Engineer: The target is a YbjN domain-containing protein from Corynebacterium.

Target sequence: MTSATSNLSIDRVIALFDKEGWKYEKAPLGPALRTGFSGIGLEINMIEPNLNVLTTVAVDSVKAEQFNEVLGWVERYNIEKAYPTVTAVKDEQRGITALAVTYSLPGYWERSDQQFSDEIKTGIQGVVVAAREFLEAFAPGVVDQLGK

Starting minibinder: MTVEEAKEKIRQFPKKDVDIVESLLANLDQARKEGDYESELSYMRKLSFFLMGHGIRSEVVNEYLNQL

Predicted structure:
């Protein structure tokens, strides 16, 4: 087991991404970065004390009128999956229902670099999987276009 | 719970959590003014998870955020 540990931080995410050769950019607001995997755009941020891996899946073909249908899917997803957590976001002005996906790391204890890497990679994978499963259920034509 | 009850509950959050909500709402407002839809949805997402974490149902959160 590695002996060196430190607190969660966005700087550690940046260091991990630099080490892995993964592309990212700093988000315009707050301590956060934006990135993408498998056609899914992600944000990674700190809302103290937690580090979060997030996405919002918003496509025109998932309508505001479908909010309750999406919410039913969300409730089943959260019951059946240990992570990530999902919720529905209705945007009445644009007439769409989006899926919000989060994976949160509690920041109450330190992590080694290996633990940090493993937890971030697990979070990214979980968020991407949830986003793509939602698209398969509600917008399968969009899934066909992801990742080229 | 009604949107008005949710607003009252938010006012009673610990100070640090009230500050977080106010910051996220200001960022949401700014994103809406700029027409930055990606950021707008990002802040709605952050608010949704934060408020639901304090026990406000998804339907009430969404009603509240769409009234702003």
């Amino acid at each position: 087991m590695t002996s060196a540990t430190s607190n969660l931080s966005i700087d550690r995410v940046i260091a991990l991404f630099d080490k892995e050769g993964w592309k990212y950019e700093k988000a315009p607001l707050g301590p956060a970065l934006r990135t993408g995997f498998s056609g899914i755009g992600l944000e990674i941020n700190m809302i103290e004390p937690n580090l979060n891996v997030l996405t919002t899946v918003a496509v025109d073909s998932v309508k505001a009128e479908q909010f309750n249908e999406v919410l039913g899917w969300v409730e089943r997803y959260n019951i059946e999956k240990a992570y990530p957590t999902v919720t529905a976001v209705k945007d009445e002005q644009r007439g769409i229902t989006a899926l919000a996906v989060t994976y949160s790391l509690p920041g109450y204890w330190e992590r080694s670099d290996q633990q940090f890497s493993d937890e971030i990679k697990t979070g990214i994978q979980g968020v991407v999987v949830a986003a793509r499963e939602f698209l398969e259920a509600f917008a399968p034509g969009v899934v066909d276009q992801l990742g080229k | 719970m009604t949107v008005e009850e949710a607003k009252e509950k938010i006012r009673q959050f610990p100070k640090k959590d009230v500050d977080i909500v106010e910051s996220l709402l200001a960022n949401l407002d700014q994103a809406r003014k700029e027409g930055d839809y990606e950021s707008e949805l990002s802040y709605m997402r952050k608010l949704s998870f934060f408020l639901m974490g304090h026990g406000i149902r998804s339907e009430v959160v969404n009603e509240y955020l769409n009234q702003l």

Analyst: All structures and mutation effects here are inferred from computational predictions, not measured.

Engineer: What does Met44Trp do, in the binder's third helix?

Analyst: Predicted affinity is about the same, so the starting design remains the reference. Neither version is placed reliably on the target, which leaves no contacts to compare.

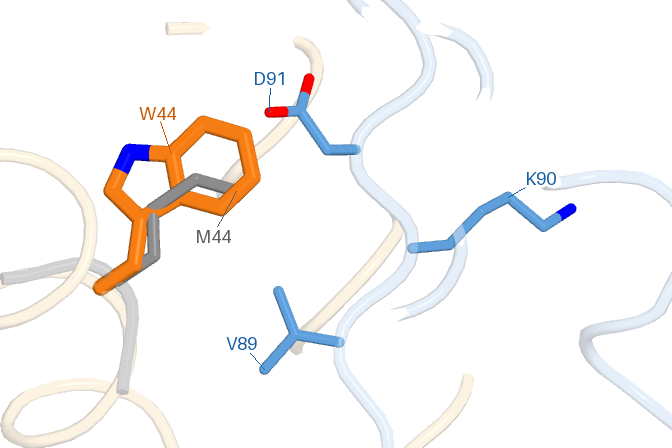
Met44Trp, with the old side chain gray, the new one orange, and target Val89, Lys90 and Asp91 blue. Only one of the repeated predictions is pictured each time, with dashes for its possible hydrogen bonds; the description keeps to bonds found in a majority of the models.

Engineer: And Tyr37Phe, in the same helix?

Analyst: This mutant is predicted to bind more weakly. The ring loses its hydroxyl, but with both poses uncertain, the cause is unclear.

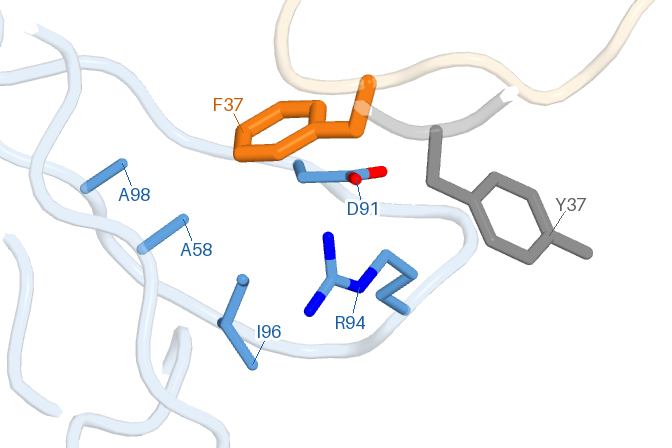
Tyr37Phe with target Asp91, Arg94 and Ile96.

Engineer: What about Leu41Gln, one turn along?

Analyst: Predicted affinity falls. A polar amide replaces a hydrophobic side chain, again without a dependable pose to explain the result.

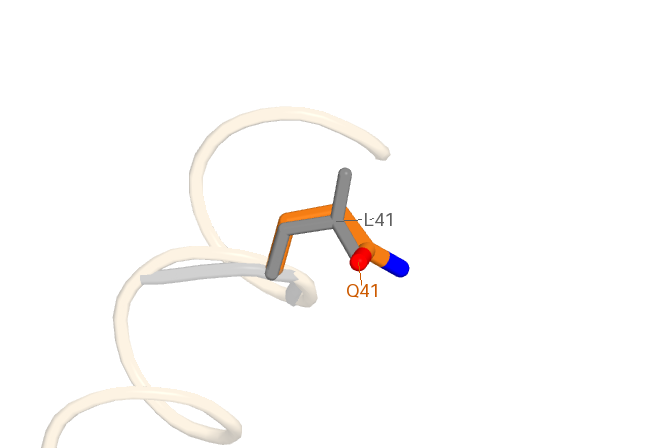
Leu41Gln, with the old binder laid onto the new pose and no target residue close enough to draw.

Engineer: How does Tyr37His fare?

Analyst: It comes out ahead in the prediction and becomes the reference. The binder now adopts a credible pose, with His37 against target Arg94. A smaller, polar ring may suit that charged neighbor better than tyrosine or phenylalanine does.

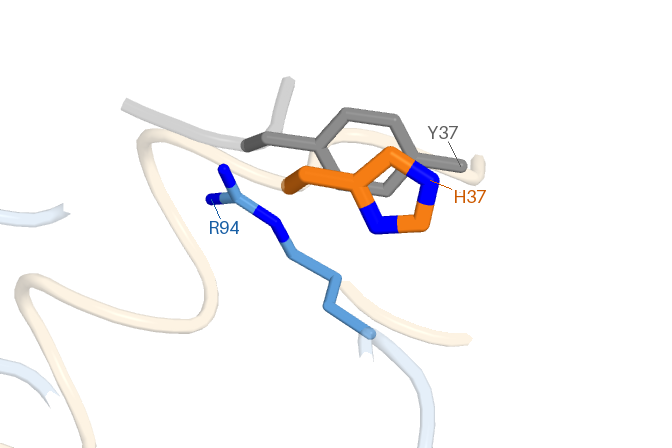
Tyr37His with target Arg94.

Engineer: What happens with Asn62His, in the fourth helix?

Analyst: Predicted affinity falls sharply. Binder Asn62 rests against target Phe67 and hydrogen-bonds to the backbone of target Ala88 and Lys90, whereas the mutant has no reliable placement. Histidine probably cannot reproduce the amide's bonding geometry.

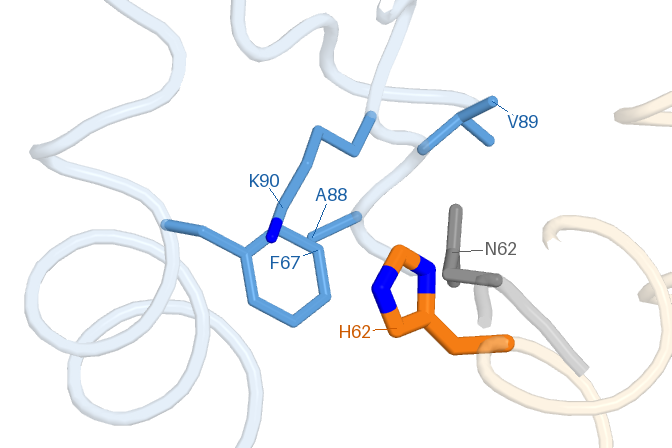
Asn62His with target Phe67, Ala88 and Lys90.

Engineer: And Ser58Tyr, a turn earlier?

Analyst: It is predicted to bind far worse. Serine only grazes target Phe67, Leu71, Thr87 and Ala88, and with tyrosine the pose becomes uncertain. There may be too little room for a ring.

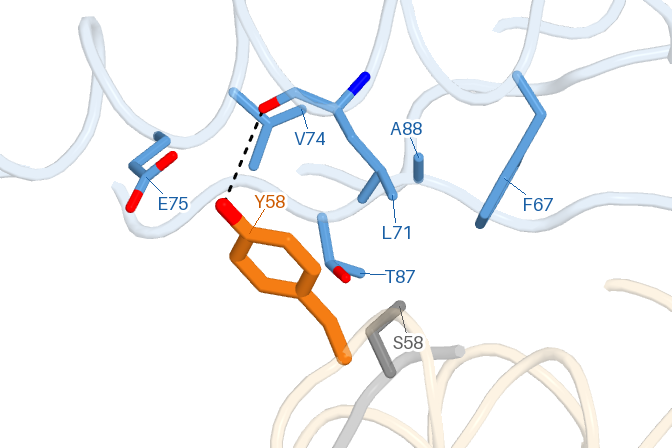
Ser58Tyr with target Phe67, Leu71, Thr87 and Ala88.

Engineer: Back in the third helix, what does Arg45Tyr do?

Analyst: The mutant comes out behind in the prediction. Arginine forms a salt bridge with target Glu43, hydrogen-bonds to Thr56 and lies against Leu54 and Ala100. Tyrosine leaves the placement unresolved, perhaps because it stays bulky while giving up charge and flexibility.

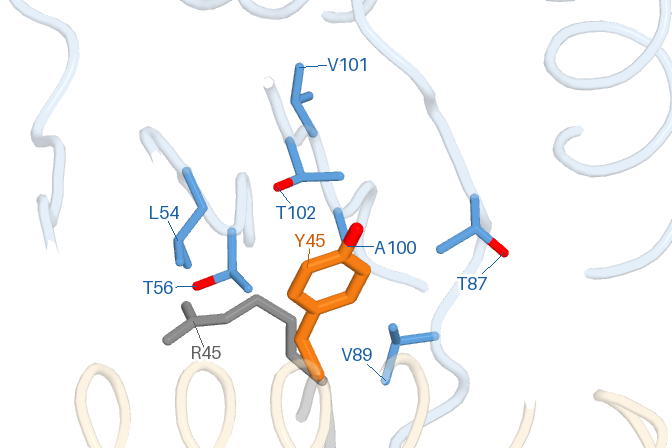
Arg45Tyr with target Leu54, Thr56 and Ala100.

Engineer: What about Met44Ser?

Analyst: It is predicted to bind much more weakly. Methionine leans on target Val89, and the mutant has no trustworthy pose. Small, polar serine probably cannot replace that hydrophobic contact.

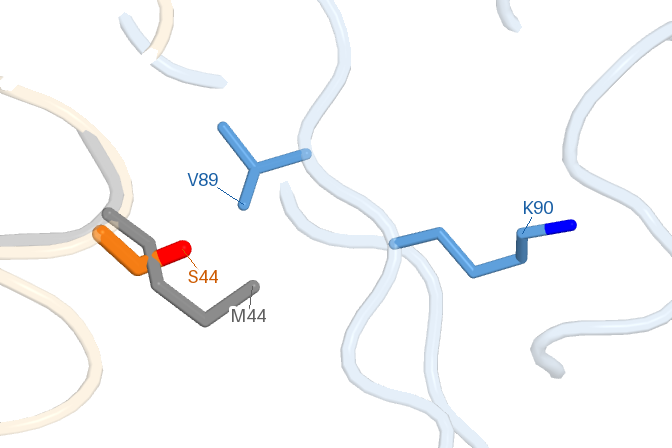
Met44Ser, laid onto the earlier design's pose, with target Val89 and Lys90.

Engineer: And Leu41Phe?

Analyst: Predicted affinity falls. In this reference, leucine sits against target Asp91, while phenylalanine makes the pose doubtful. The larger ring may be hard to accommodate.

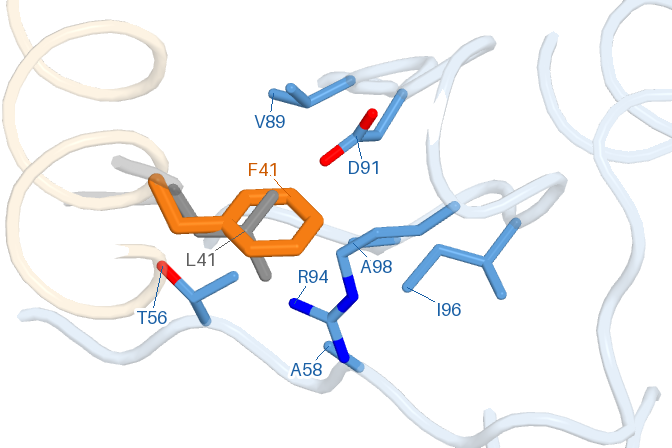
Leu41Phe with target Thr56, Val89, Asp91 and Ala98.

Engineer: How does Glu40Thr, next door, compare?

Analyst: Predicted affinity rises greatly, making this mutant the reference, with His37 retained. Glutamate holds a negative charge near target Asp91, which neutral threonine only brushes, so relief of repulsion is the likely reason. Binder Met44 now also contacts Asp91, although binder Glu59 approaches the like-charged target Glu75.

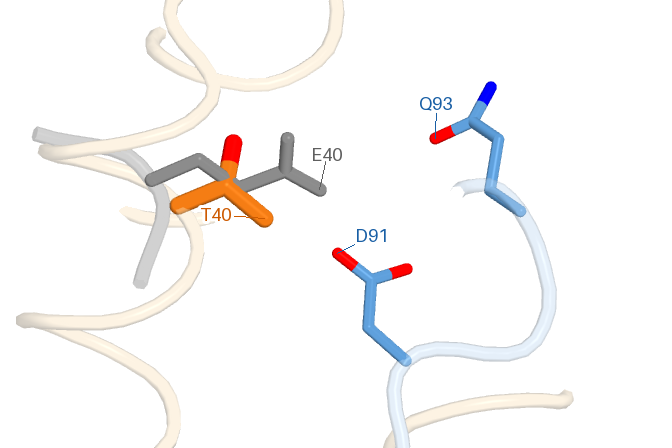
Glu40Thr with target Asp91 and Gln93.

Engineer: What does Arg32Met do, in the second helix?

Analyst: It comes out far behind in the prediction. Arginine merely skims target Gln93, yet methionine leaves no reliable pose. So light a contact does not explain the loss.

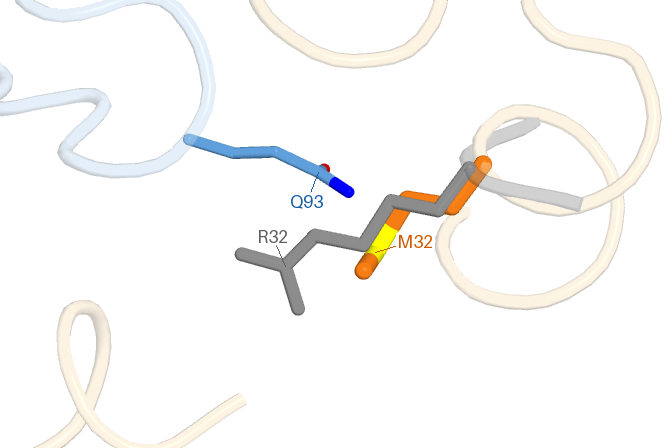
Arg32Met, laid onto the earlier design's pose, with target Gln93.

Engineer: And Arg45Ala, in the third helix?

Analyst: This mutant is predicted to bind much more tightly and becomes the reference. Arginine contacts target Leu54 and Ala100 and hydrogen-bonds to Thr56, while alanine only grazes those three and Val89. Meanwhile, binder Lys46 gains a salt bridge with target Glu43 and packing against Ile47 and Leu54. Removing bulk may let the helix settle onto the target's strands, which tyrosine would not allow.

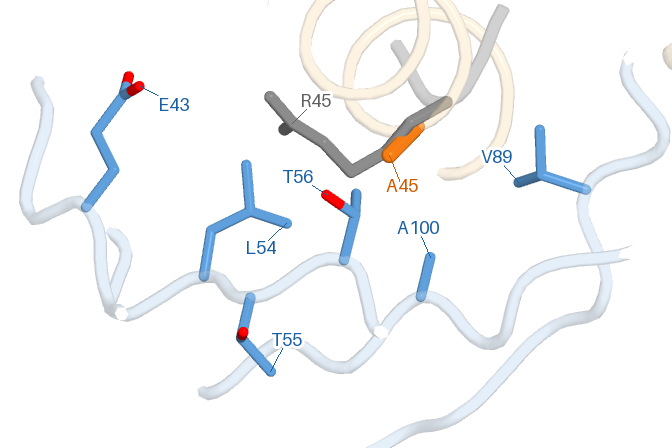
Arg45Ala with target Glu43, Leu54, Thr56 and Ala100.

Engineer: What about Phe49His, a turn further on?

Analyst: It is predicted to bind worse. Phenylalanine covers a broad patch of target strands: Leu54, Thr85, Val86, Thr87, Ala100, Val101 and Thr102. Histidine keeps only Thr85 and Thr102, and binder Ser58 loses a hydrogen bond to target Thr87. The patch seems to prefer a larger, nonpolar ring.

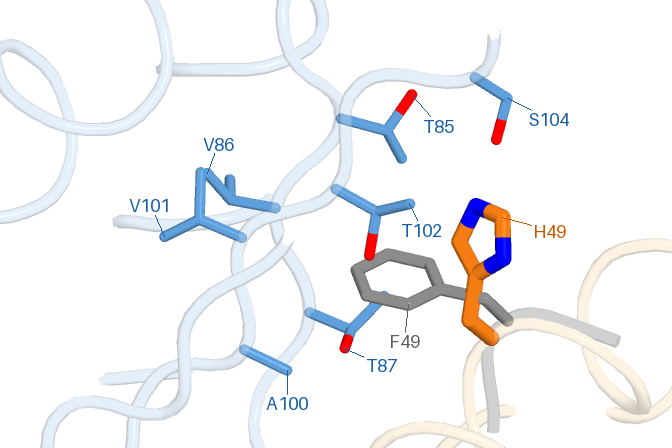
Phe49His with target Thr85, Thr87, Ala100 and Thr102.

Engineer: How does Asn62Tyr fare?

Analyst: Predicted affinity falls. Tyrosine still meets target Phe67, adds Leu71 and hydrogen-bonds to Thr87, but gives up the backbone bonds to Ala88 and Lys90. Binder Ser58 and Asn66 also lose their bonds to target Thr87 and Lys90, respectively, and binder Glu59 leaves target Leu71. As with histidine, a ring appears a poor substitute for the amide.

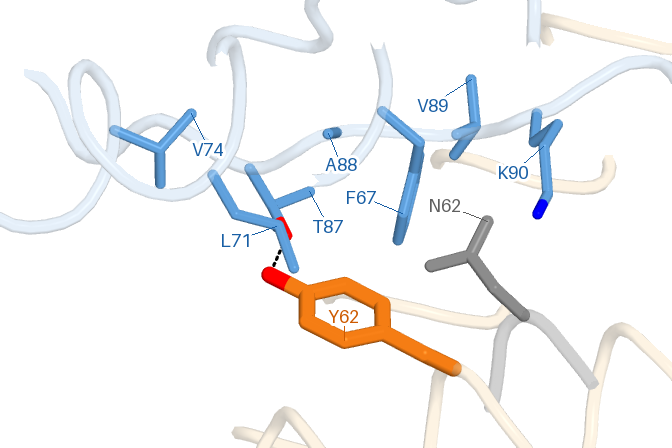
Asn62Tyr with target Phe67, Leu71, Thr87 and Lys90.

Engineer: And Lys16Ile, in the second helix?

Analyst: The mutant is predicted to bind far more weakly. Neither side chain touches the target consistently, so the effect looks indirect. Binder Leu41 gains contact with target Asp91, but binder Ser58, Glu59 and Asn62 lose their links to target Thr87, Leu71 and Ala88, respectively.

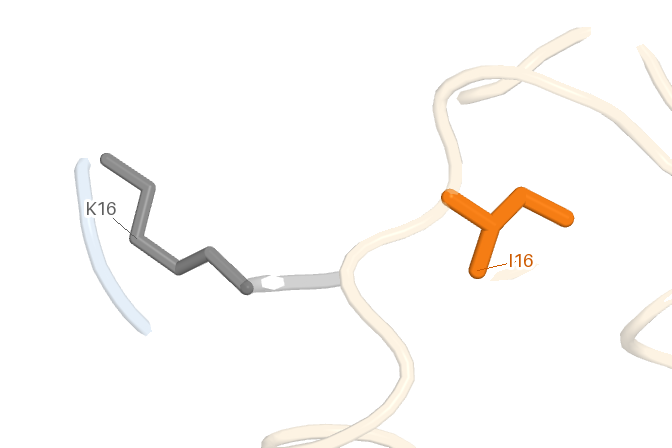
Lys16Ile, with the old binder laid onto the new pose and no target residue close enough to draw.

Engineer: What does Tyr43Thr do, in the third helix?

Analyst: It comes out about level in the prediction, so the reference stands. Tyrosine rests on target Leu29, which threonine scarcely reaches, while binder Glu38 gains contact with target Arg34. The ring seems dispensable at this target loop.

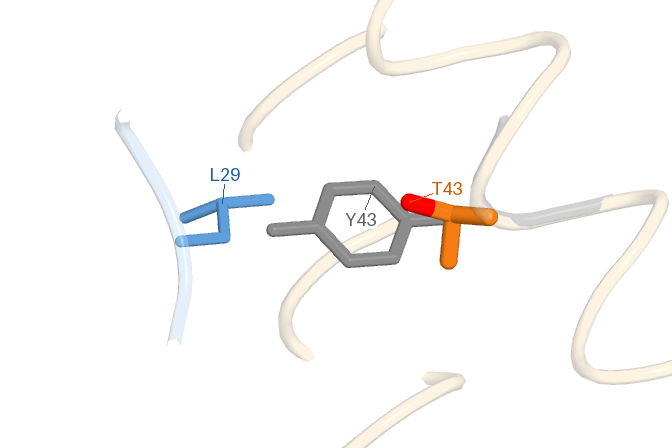
Tyr43Thr with target Leu29.

Engineer: What about Ser48Tyr, in the same helix?

Analyst: Predicted affinity falls steeply. Tyrosine presses against target Thr87 and Val89, which serine only brushes, but binder Ser58 and Asn62 lose their hydrogen bonds to target Thr87 and Ala88. The added bulk may push the fourth helix out of position.

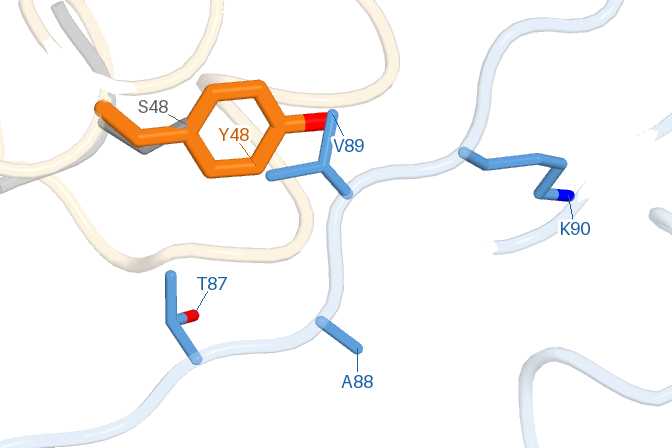
Ser48Tyr with target Thr87, Ala88 and Val89.

Engineer: And Leu41Thr?

Analyst: Predicted affinity hardly moves, and the reference keeps leucine. Leucine now contacts target Thr56 and Ala98, and threonine retains Thr56. Given glutamine and phenylalanine, compactness may matter most here, though those mutations belong to different references.

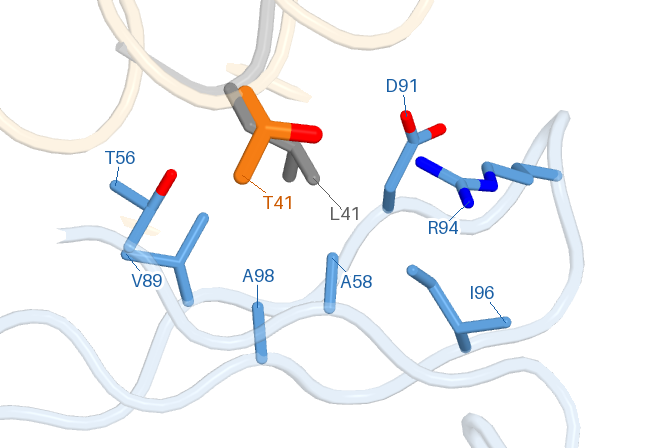
Leu41Thr with target Thr56 and Ala98.

Engineer: How does Lys46Met, also in the third helix, compare?

Analyst: It is predicted to bind about as well, and is not carried forward. Methionine loses the salt bridge with target Glu43, keeps Ile47 and Leu54, and adds Asn45. Binder Gln30 and Glu38 gain contacts with target Leu29 and Arg34, respectively, and binder Tyr43 hydrogen-bonds to the Leu29 backbone. These gains may offset the missing charge pair.

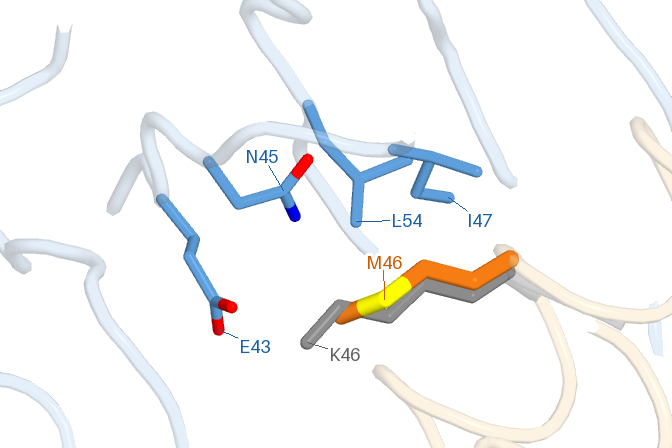
Lys46Met with target Glu43, Asn45, Ile47 and Leu54.

Engineer: Which design is best overall?

Analyst: The one carrying Tyr37His, Glu40Thr and Arg45Ala. It has a confidently modelled interface and is predicted to bind far better than the start.

Its sequence: MTVEEAKEKIRQFPKKDVDIVESLLANLDQARKEGDHESTLSYMAKLSFFLMGHGIRSEVVNEYLNQL

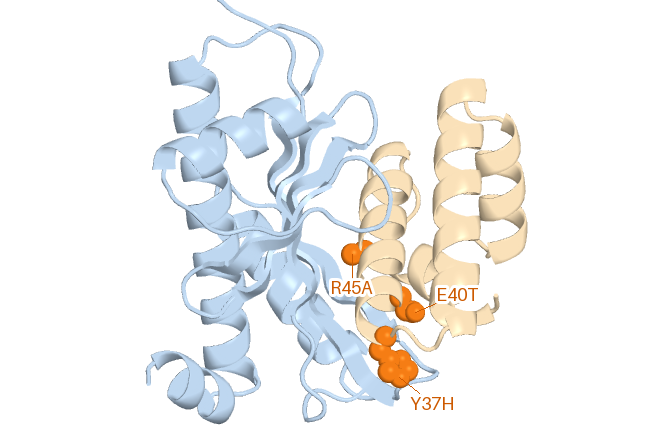
The final complex, with the target pale blue, the binder pale orange and the side chains that differ from the start as orange spheres.

Engineer: What does this target want from a binder?

Analyst: The predictions favor an interface carried by the binder's third and fourth helices. In the third, they favor a large nonpolar ring at 49 over the target's strands, a hydrophobic side chain such as methionine at 44 against target Val89, and histidine at 37 beside target Arg94. Position 46 takes lysine or methionine across target Ile47 and Leu54, and 41 takes leucine or threonine. In the fourth helix, they favor compact hydrogen-bonding side chains: Ser58 for target Thr87, and Asn62 for the target backbone at Ala88 and Lys90.

They disfavor a negative charge at binder position 40, near target Asp91, and bulk at 41, 45, 48, 58 or 62, where extra contact can come at the cost of neighboring bonds. They also favor keeping binder Lys16 and Arg32, although direct contacts do not show why.